# Designing an antibody against an archaeal RelE/StbE toxin

The target is an archaeal mRNA interferase toxin of the RelE/StbE family, from a type II toxin-antitoxin system.

Target sequence: MKYKIKTTKPFEKDFKNSNKNIREIAINKIEKLRNNPHSFKRLHGSLKGKYSLRVGEYRIVYAIDDDKKEVILYCLSHRKKVYERV

Starting antibody Fv: VH: QVQLVESGPALVKPTQTLTLTCSFSGFEISFSTNWVSWIRQPPGKALEWLALILSKELEFYSSSLKTRLTISKDTSKSQVVLTMTNMDPVDTATYYCARMHYISELFQSVFDLWGRGTLVTVSS VL: QPVLTQPPSASGTPGQRVTISCSGSSSNIGSNLVSWYQQVPGTAPKLLIYGNNNRPSGVPDRFSGSKSATSASLAISGLQSEDEADYYCAAWDSSESFPTVFGGGTKLTVL

Predicted complex (target, then binder):
Amino acid sequence: MKYKIKTTKPFEKDFKNSNKNIREIAINKIEKLRNNPHSFKRLHGSLKGKYSLRVGEYRIVYAIDDDKKEVILYCLSHRKKVYERV
Amino acid sequence: QVQLVESGPALVKPTQTLTLTCSFSGFEISFSTNWVSWIRQPPGKALEWLALILSKELEFYSSSLKTRLTISKDTSKSQVVLTMTNMDPVDTATYYCARMHYISELFQSVFDLWGRGTLVTVSS
Amino acid sequence: QPVLTQPPSASGTPGQRVTISCSGSSSNIGSNLVSWYQQVPGTAPKLLIYGNNNRPSGVPDRFSGSKSATSASLAISGLQSEDEADYYCAAWDSSESFPTVFGGGTKLTVL
């Protein structure tokens, strides 16, 4: 059973402001999250409990709610700014 | 079971605002796979894409018409609303809502399900 | 004016093979997959071809597509009277804010 994707207002703003190539790659990779959201990089420190999905020089920071079968997308941020945003 | 149905006025006067509703069933708008779009077709002419909504606050518009268009999703209903301001006789067309489905294996999105369309005539 | 160029009309007789061309550029057909839509007069369009040459369920195998460089082609073999319709190509265009542009359409007449 695939996970449902939930977006947040910060993520939607980031996505709308990204270039077209990044948006296309992001959509494709987010679809893969629906099948296996635990397989990507686990974050630590202030982002403990969240995960990172690579989209070129950008990262999607997300969390998994296994009880509801949901993936919550928090931001689409440049790799050097991830800990500054969330 | 899976369908989209357009509703709205058949006749609009110049300068008025057009509001169209797309009621859909059998699927949900999903950020990564299923989106709802509006396309219009003037009589005897080609298809023209108007707008797309991926989530409640994530929408895209035709660059030539974006100042006149608003697309929104009702959070409590399976409905998408298109508003087009300052209507003109050249905007006379059949307006379609369609599902835009993303085929992840191909990295391609397609309009795989269409409503029957609703003819809107703009006339004084 | 449409970004993708199609001949405005085409014709054939029952049983013939007919092709409909779609000319684009490196920013659309040259870089992206092509889809085709069939619109029978008085009805909504329906998806006919995706991924250049894949048929959705229910589309007869006499419909096929191809792509070479910046051009695409829809072929209809064994032409039948019910194939009389308008045909539209579509592809994503990297120069546009939205992923899909349509061709101008080709009206196919079955004689």

The site is mostly helical, combining hydrophobic F11, F15, I27 and I30 with polar or charged K9, E12, K16, K20, R23, E24, N28, E31, K32 and R34. Strand residues K4, I5 and T7 complete it.

Binder residues carry H: for the heavy chain or L: for the light chain, while target residues have no prefix. Numbering is sequential along each chain. All structures and binding effects here are computed, not measured in a laboratory. Each mutant is made from and compared with the parent sequence, the best design so far.

## 1. S to G at position H:104

Problem: The starting antibody has no reliable modelled pose, so the partners of this CDR-H3 serine are unknown. Is it correct to say that the glycine mutant outperforms the parent sequence?

Solution: No; predicted binding is on par, and serine stays. The glycine backbone hydrogen-bonds to N28, an interaction that needs no side chain.

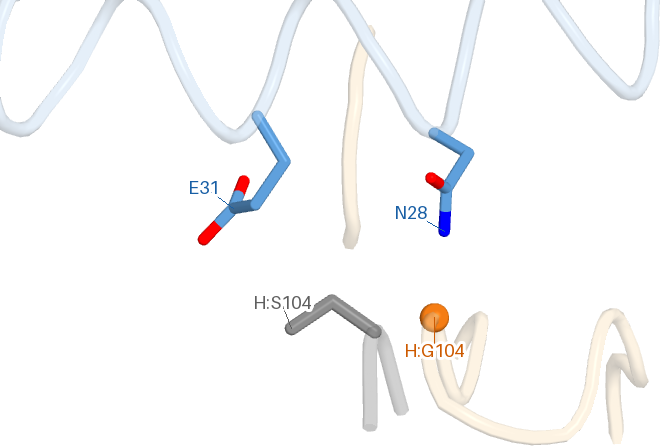
S to G at position H:104 near N28 and E31, with the old side chain gray, the new one orange and target residues blue. Throughout, dashed lines are the polar contacts of just the one model drawn; only those that persist from model to model count as bonds in the text.

## 2. E to R at position L:96

Problem: This mutation reverses a charge in CDR-L3, where the glutamate's contacts are likewise unknown. Does it improve, impair or maintain binding?

Solution: It likely maintains predicted binding, and is not kept. Arginine only grazes K20, suggesting that the position is too peripheral for its charge to matter much.

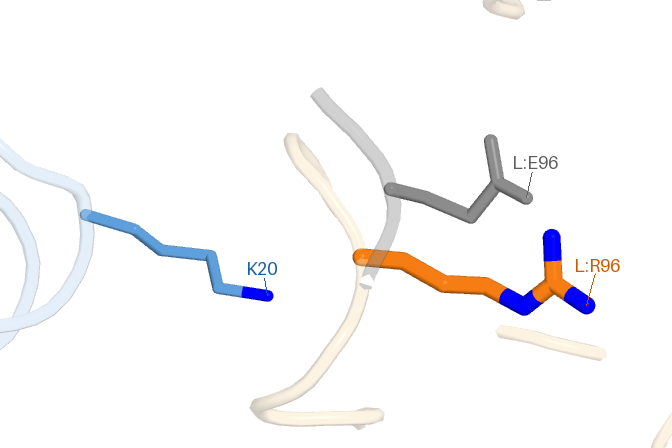
E to R at position L:96, with K20.

## 3. S to W at position H:32

Problem: A small CDR-H1 serine, with no established partners, becomes the largest aromatic residue. What is your verdict: a help, a hindrance or neither?

Solution: A predicted hindrance, so serine stays. The mutant also lacks a dependable pose. Crowding is plausible, but there are no contacts to confirm it.

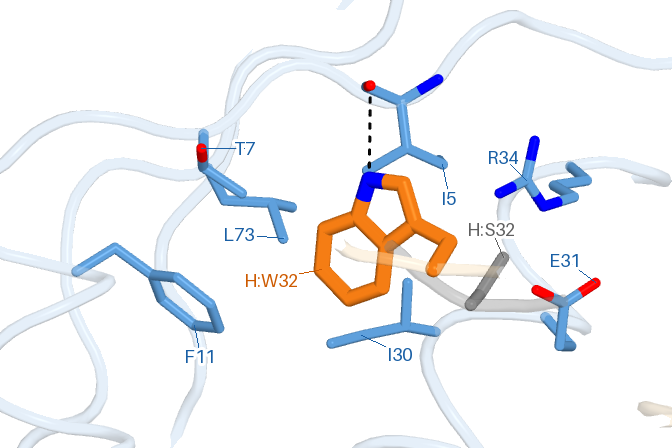
S to W at position H:32, with target residues including I30, E31 and R34.

## 4. F to K at position H:107

Problem: A CDR-H3 phenylalanine, its contacts undefined, gives way to a flexible, positive lysine. True or false: the mutant binds less tightly than the parent sequence?

Solution: False; it is predicted to bind more tightly and becomes the parent sequence. The complex now has a defined pose, with H:K107 resting against N28. Lysine may suit this polar neighbourhood better than a hydrophobic ring does.

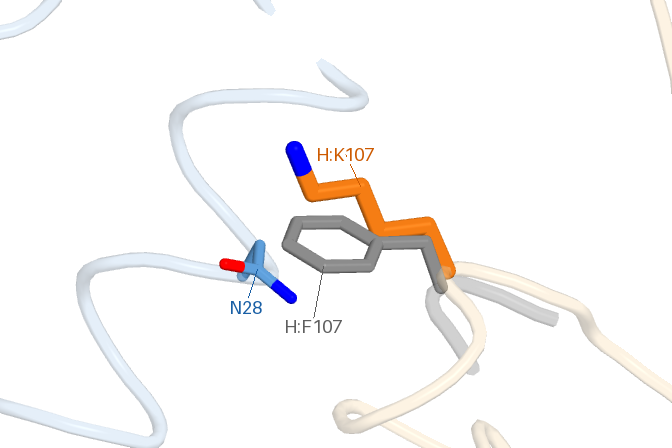
F to K at position H:107, with N28.

## 5. F to W at position H:60

Problem: H:F60 in CDR-H2 lies against F15 and R23. Is enlarging its ring to tryptophan an improvement or a regression?

Solution: A predicted regression, so phenylalanine stays. Tryptophan keeps F15 but loses R23. Elsewhere, H:L54 leaves F15, L:F98 leaves I27, and H:Y102 loses its hydrogen bond to N28. The larger ring probably pushes the surfaces out of register.

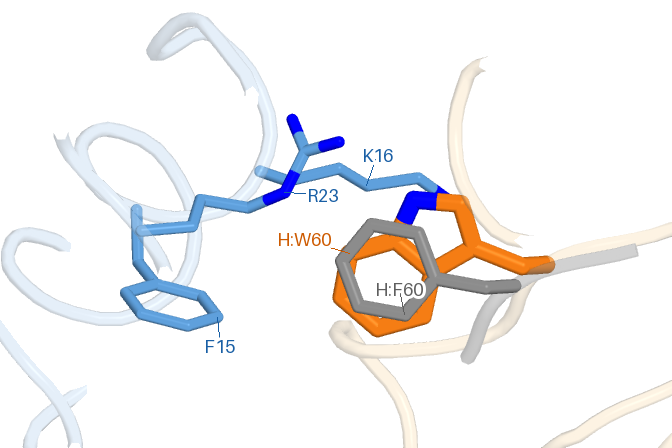
F to W at position H:60, with F15, K16 and R23.

## 6. S to K at position H:32

Problem: In the current parent sequence, H:S32 nestles against I30 and E31 and hydrogen-bonds to E31. Is lysine here bad news for binding?

Solution: Yes, very bad news in the prediction, and it is discarded. The antibody no longer finds a reliable pose. Although lysine could in principle pair with E31, it is probably too long for the space that serine occupies.

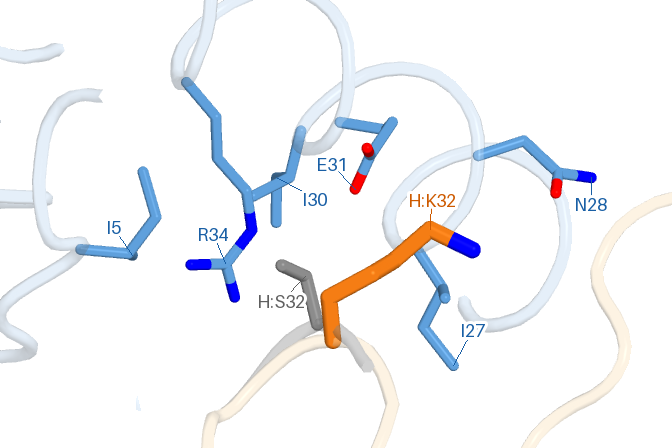
S to K at position H:32, with target residues including I30, E31 and R34.

## 7. S to Q at position L:97

Problem: L:S97 in CDR-L3 only brushes K20 and R23. Would it be correct to say that a longer polar residue, glutamine, outperforms it?

Solution: No; computed performance is on par, and the parent sequence stands. Glutamine hydrogen-bonds to R23 through its own backbone, so the longer side chain seems to add little.

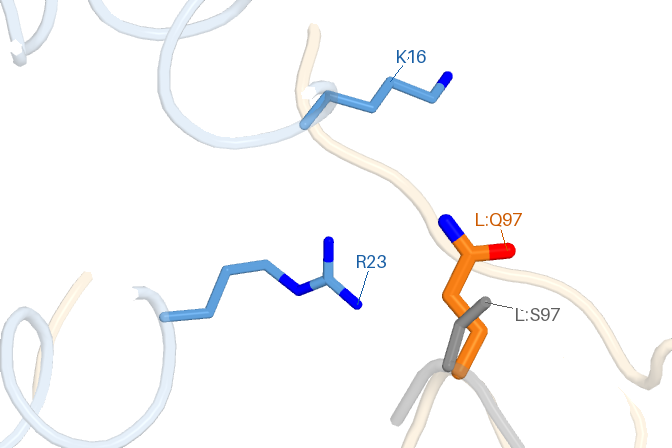
S to Q at position L:97, with K16 and R23.

## 8. W to E at position L:92

Problem: L:W92 in CDR-L3 leans on E24. Would you estimate that glutamate improves, impairs or maintains binding?

Solution: It likely impairs binding, by the prediction, and tryptophan stays. The pose becomes uncertain. Losing a broad packing surface and placing a negative charge near E24 could both contribute.

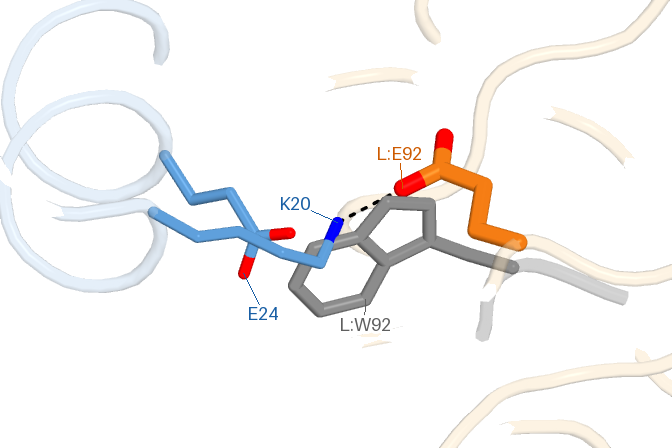
W to E at position L:92, with K20 and E24.

## 9. P to I at position L:99

Problem: L:P99 in CDR-L3 makes no lasting contact with the target. Is isoleucine a help, a hindrance or neither?

Solution: A predicted help, and it is carried forward. Isoleucine has no steady target partner either, but H:F31 gains packing against I27 while L:W92 loses its contact with E24. The effect appears indirect: replacing a rigid proline may let the loops settle differently.

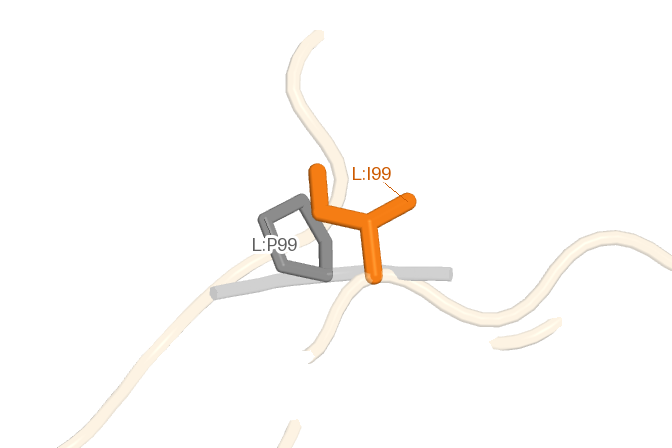
P to I at position L:99, with no target residue close enough to be drawn.

## 10. S to F at position L:97

Problem: L:S97 now touches K20 and hydrogen-bonds to R23. True or false: the phenylalanine mutant binds less tightly than the parent sequence?

Solution: True; predicted binding is far weaker, and serine stays. The ring lies against K20 and R23, but the hydrogen bond is gone. H:T33 also loses its bond to E31, and H:Y102 its bond and packing with N28. Since glutamine is tolerated in an earlier parent sequence, the trouble is probably rigid, nonpolar bulk that shifts the antibody.

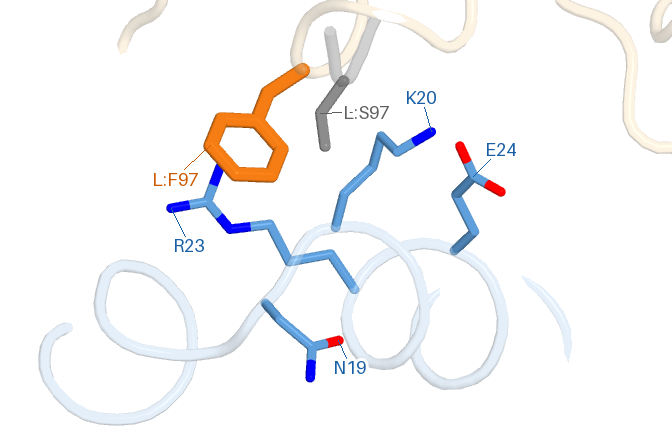
S to F at position L:97, with N19, K20, R23 and E24.

## 11. S to N at position H:55

Problem: H:S55 in CDR-H2 hydrogen-bonds to E12. In terms of binding, is asparagine an improvement or a regression?

Solution: Neither; it is predicted to perform on par and is not adopted. Asparagine bonds to both T7 and E12, and H:F31 gains contact with I5. An added hydrogen bond may only repay the cost of taking polar groups out of water.

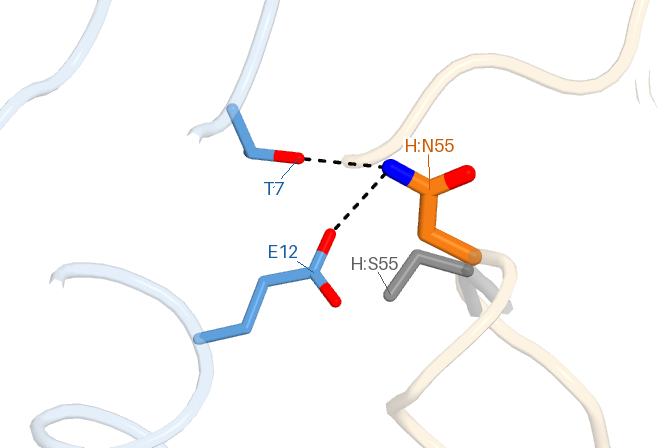
S to N at position H:55, with T7 and E12.

## 12. Y to R at position H:102

Problem: H:Y102 in CDR-H3 covers I27 and N28 and hydrogen-bonds to N28. May I ask whether arginine is bad news here?

Solution: Yes, it is bad news for predicted binding, so tyrosine stays. Arginine keeps the I27 contact and the N28 bond but loses packing with N28. H:S32 and H:T33 lose their hold on E31, although H:T33 gains contact with R34 and the H:E57 backbone bonds to E12. The ring may help seat the antibody so that CDR-H1 reaches E31.

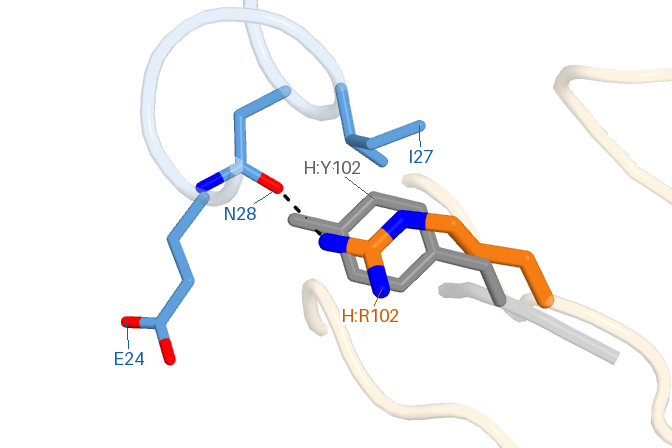
Y to R at position H:102, with E24, I27 and N28.

## 13. S to K at position H:32

Problem: With L:I99 in the parent sequence, H:S32 touches and hydrogen-bonds to E31. Is it correct that lysine outperforms serine in this setting?

Solution: No; it is predicted to underperform by a wide margin and is dropped. Again no trustworthy pose emerges. Together with the tryptophan result, this suggests that the position needs a small side chain.

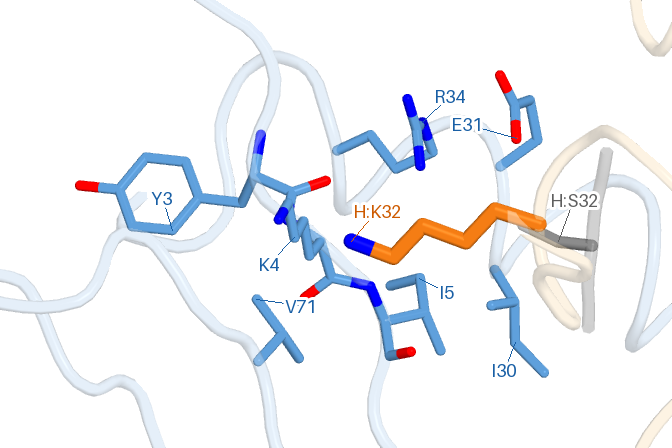
S to K at position H:32, laid onto the earlier design's pose, with target residues including I30, E31 and R34.

## 14. S to T at position L:94

Problem: L:S94 in CDR-L3 hydrogen-bonds to K20 through its backbone. Does threonine improve, impair or maintain binding?

Solution: It likely maintains modelled binding, and the parent sequence is unchanged. Threonine makes the same backbone bond, which presumably gains nothing from an added methyl group.

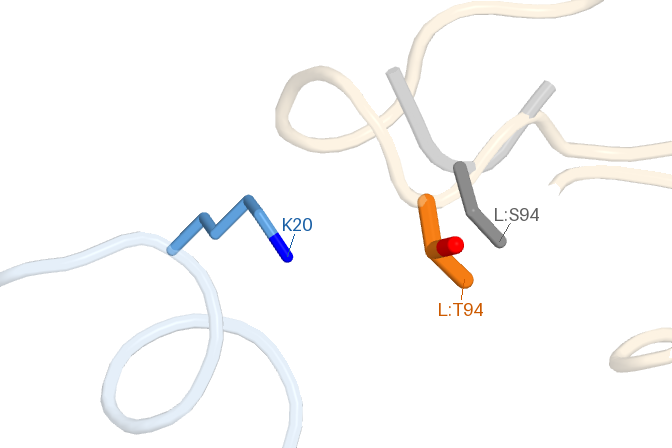
S to T at position L:94, with K20.

## 15. S to A at position H:104

Problem: H:S104 in CDR-H3 now sits against E31, and its backbone bonds to N28. Your verdict on removing its hydroxyl: a help, a hindrance or neither?

Solution: A help, by the prediction, and alanine joins the parent sequence. It keeps both contacts and also packs against K32, while H:F31 gains I5 and H:T33 gains packing with E31. A methyl group probably suits the hydrocarbon stems of E31 and K32. Glycine, neutral in the starting antibody, offers no such surface.

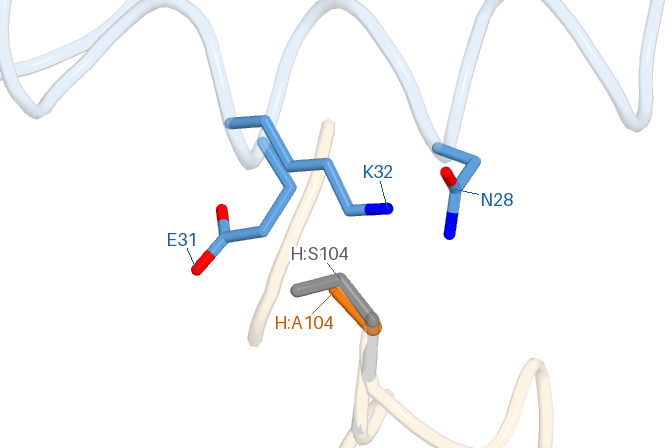
S to A at position H:104, with N28, E31 and K32.

## 16. F to V at position H:31

Problem: H:F31 in CDR-H1 contacts I5, T7, F11, F15, I27, I30 and L73. True or false: the mutant with valine, smaller but still hydrophobic, binds less tightly?

Solution: True; computed binding is much weaker, and phenylalanine stays. Valine reaches only T7, and H:T33 loses its packing with E31 and its bond to R34. The ring appears to be an anchor, filling a hydrophobic hollow that valine cannot span.

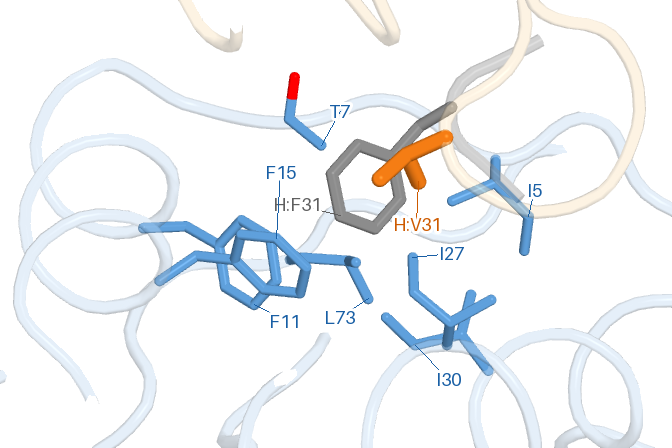
F to V at position H:31, with I5, T7, F11, F15, I27, I30 and L73.

## 17. E to A at position H:57

Problem: H:E57 in CDR-H2 rests on E12, and its backbone hydrogen-bonds to E12 and K16. Is alanine an improvement or a regression?

Solution: A large predicted regression, so glutamate stays. Alanine still touches E12, but the backbone bonds disappear. The contacts do not fully explain so large an effect; glutamate may support the loop's shape or favor the nearby positive charge of K16.

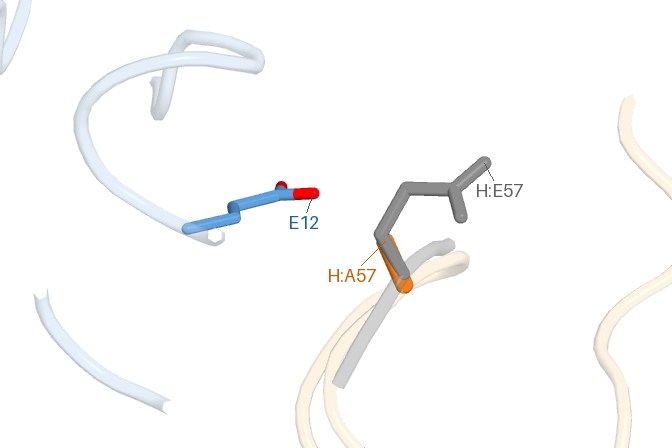
E to A at position H:57, with E12.

## 18. L to Q at position H:58

Problem: H:L58 in CDR-H2 lies across E12, F15 and K16. Is a polar glutamine bad news for binding?

Solution: No, it is predicted to be good news, and it is kept. Glutamine retains packing with F15 and K16 and hydrogen-bonds to both the backbone and side chain of E12. L:F98 gains contact with E24, while H:F31 loses I5 and H:E59 loses a salt bridge to K16. A hydrocarbon stem with an amide tip probably matches this mixed surface better than leucine does.

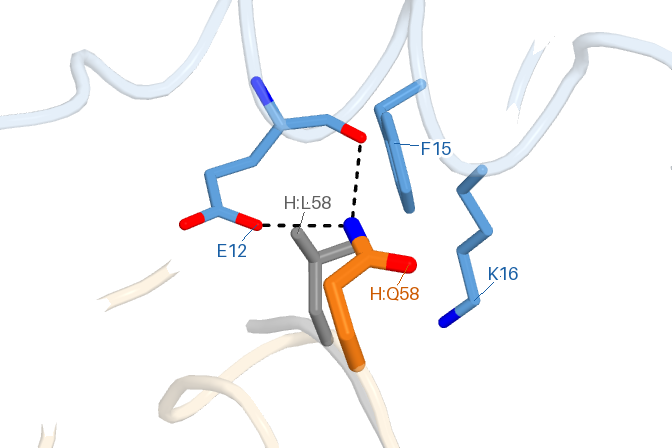
L to Q at position H:58, with E12, F15 and K16.

## What this target wants from a binder

The best design is mutant 18, which carries F to K at position H:107, P to I at position L:99, S to A at position H:104 and L to Q at position H:58. It is predicted to bind far better than the starting antibody, with a confidently modelled interface.

Final sequence: VH: QVQLVESGPALVKPTQTLTLTCSFSGFEISFSTNWVSWIRQPPGKALEWLALILSKEQEFYSSSLKTRLTISKDTSKSQVVLTMTNMDPVDTATYYCARMHYIAELKQSVFDLWGRGTLVTVSS VL: QPVLTQPPSASGTPGQRVTISCSGSSSNIGSNLVSWYQQVPGTAPKLLIYGNNNRPSGVPDRFSGSKSATSASLAISGLQSEDEADYYCAAWDSSESFITVFGGGTKLTVL

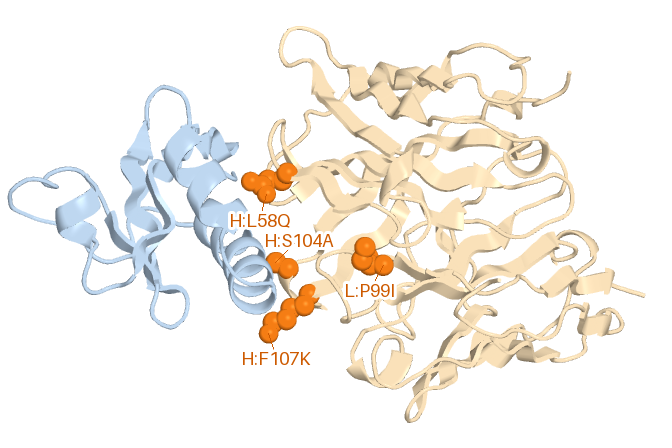
The whole final complex, with the target pale blue, the binder pale orange and side chains that differ from the start as orange spheres.

The predictions favor an aromatic anchor at H:31, set among F11, F15, I27 and I30. Beside it, they favor a small serine at H:32 bonding to E31, supported by H:T33, which bonds to E31 and R34. Around N28 they prefer tyrosine at H:102, alanine at H:104 and lysine at H:107.

Near E12, they favor hydrogen-bonding residues: serine or asparagine at H:55, glutamate at H:57 and glutamine at H:58. The light chain tolerates the polar replacements tried near K20 and R23, and isoleucine at L:99 seems to help indirectly.

The predictions argue against shrinking H:31, adding bulk at H:32 or H:60, or trimming H:57 to alanine. They also disfavor phenylalanine at L:97, glutamate at L:92 and arginine at H:102. Overall, they favor a well-filled hydrophobic centre surrounded by polar side chains sized to reach their partners without displacing their neighbours.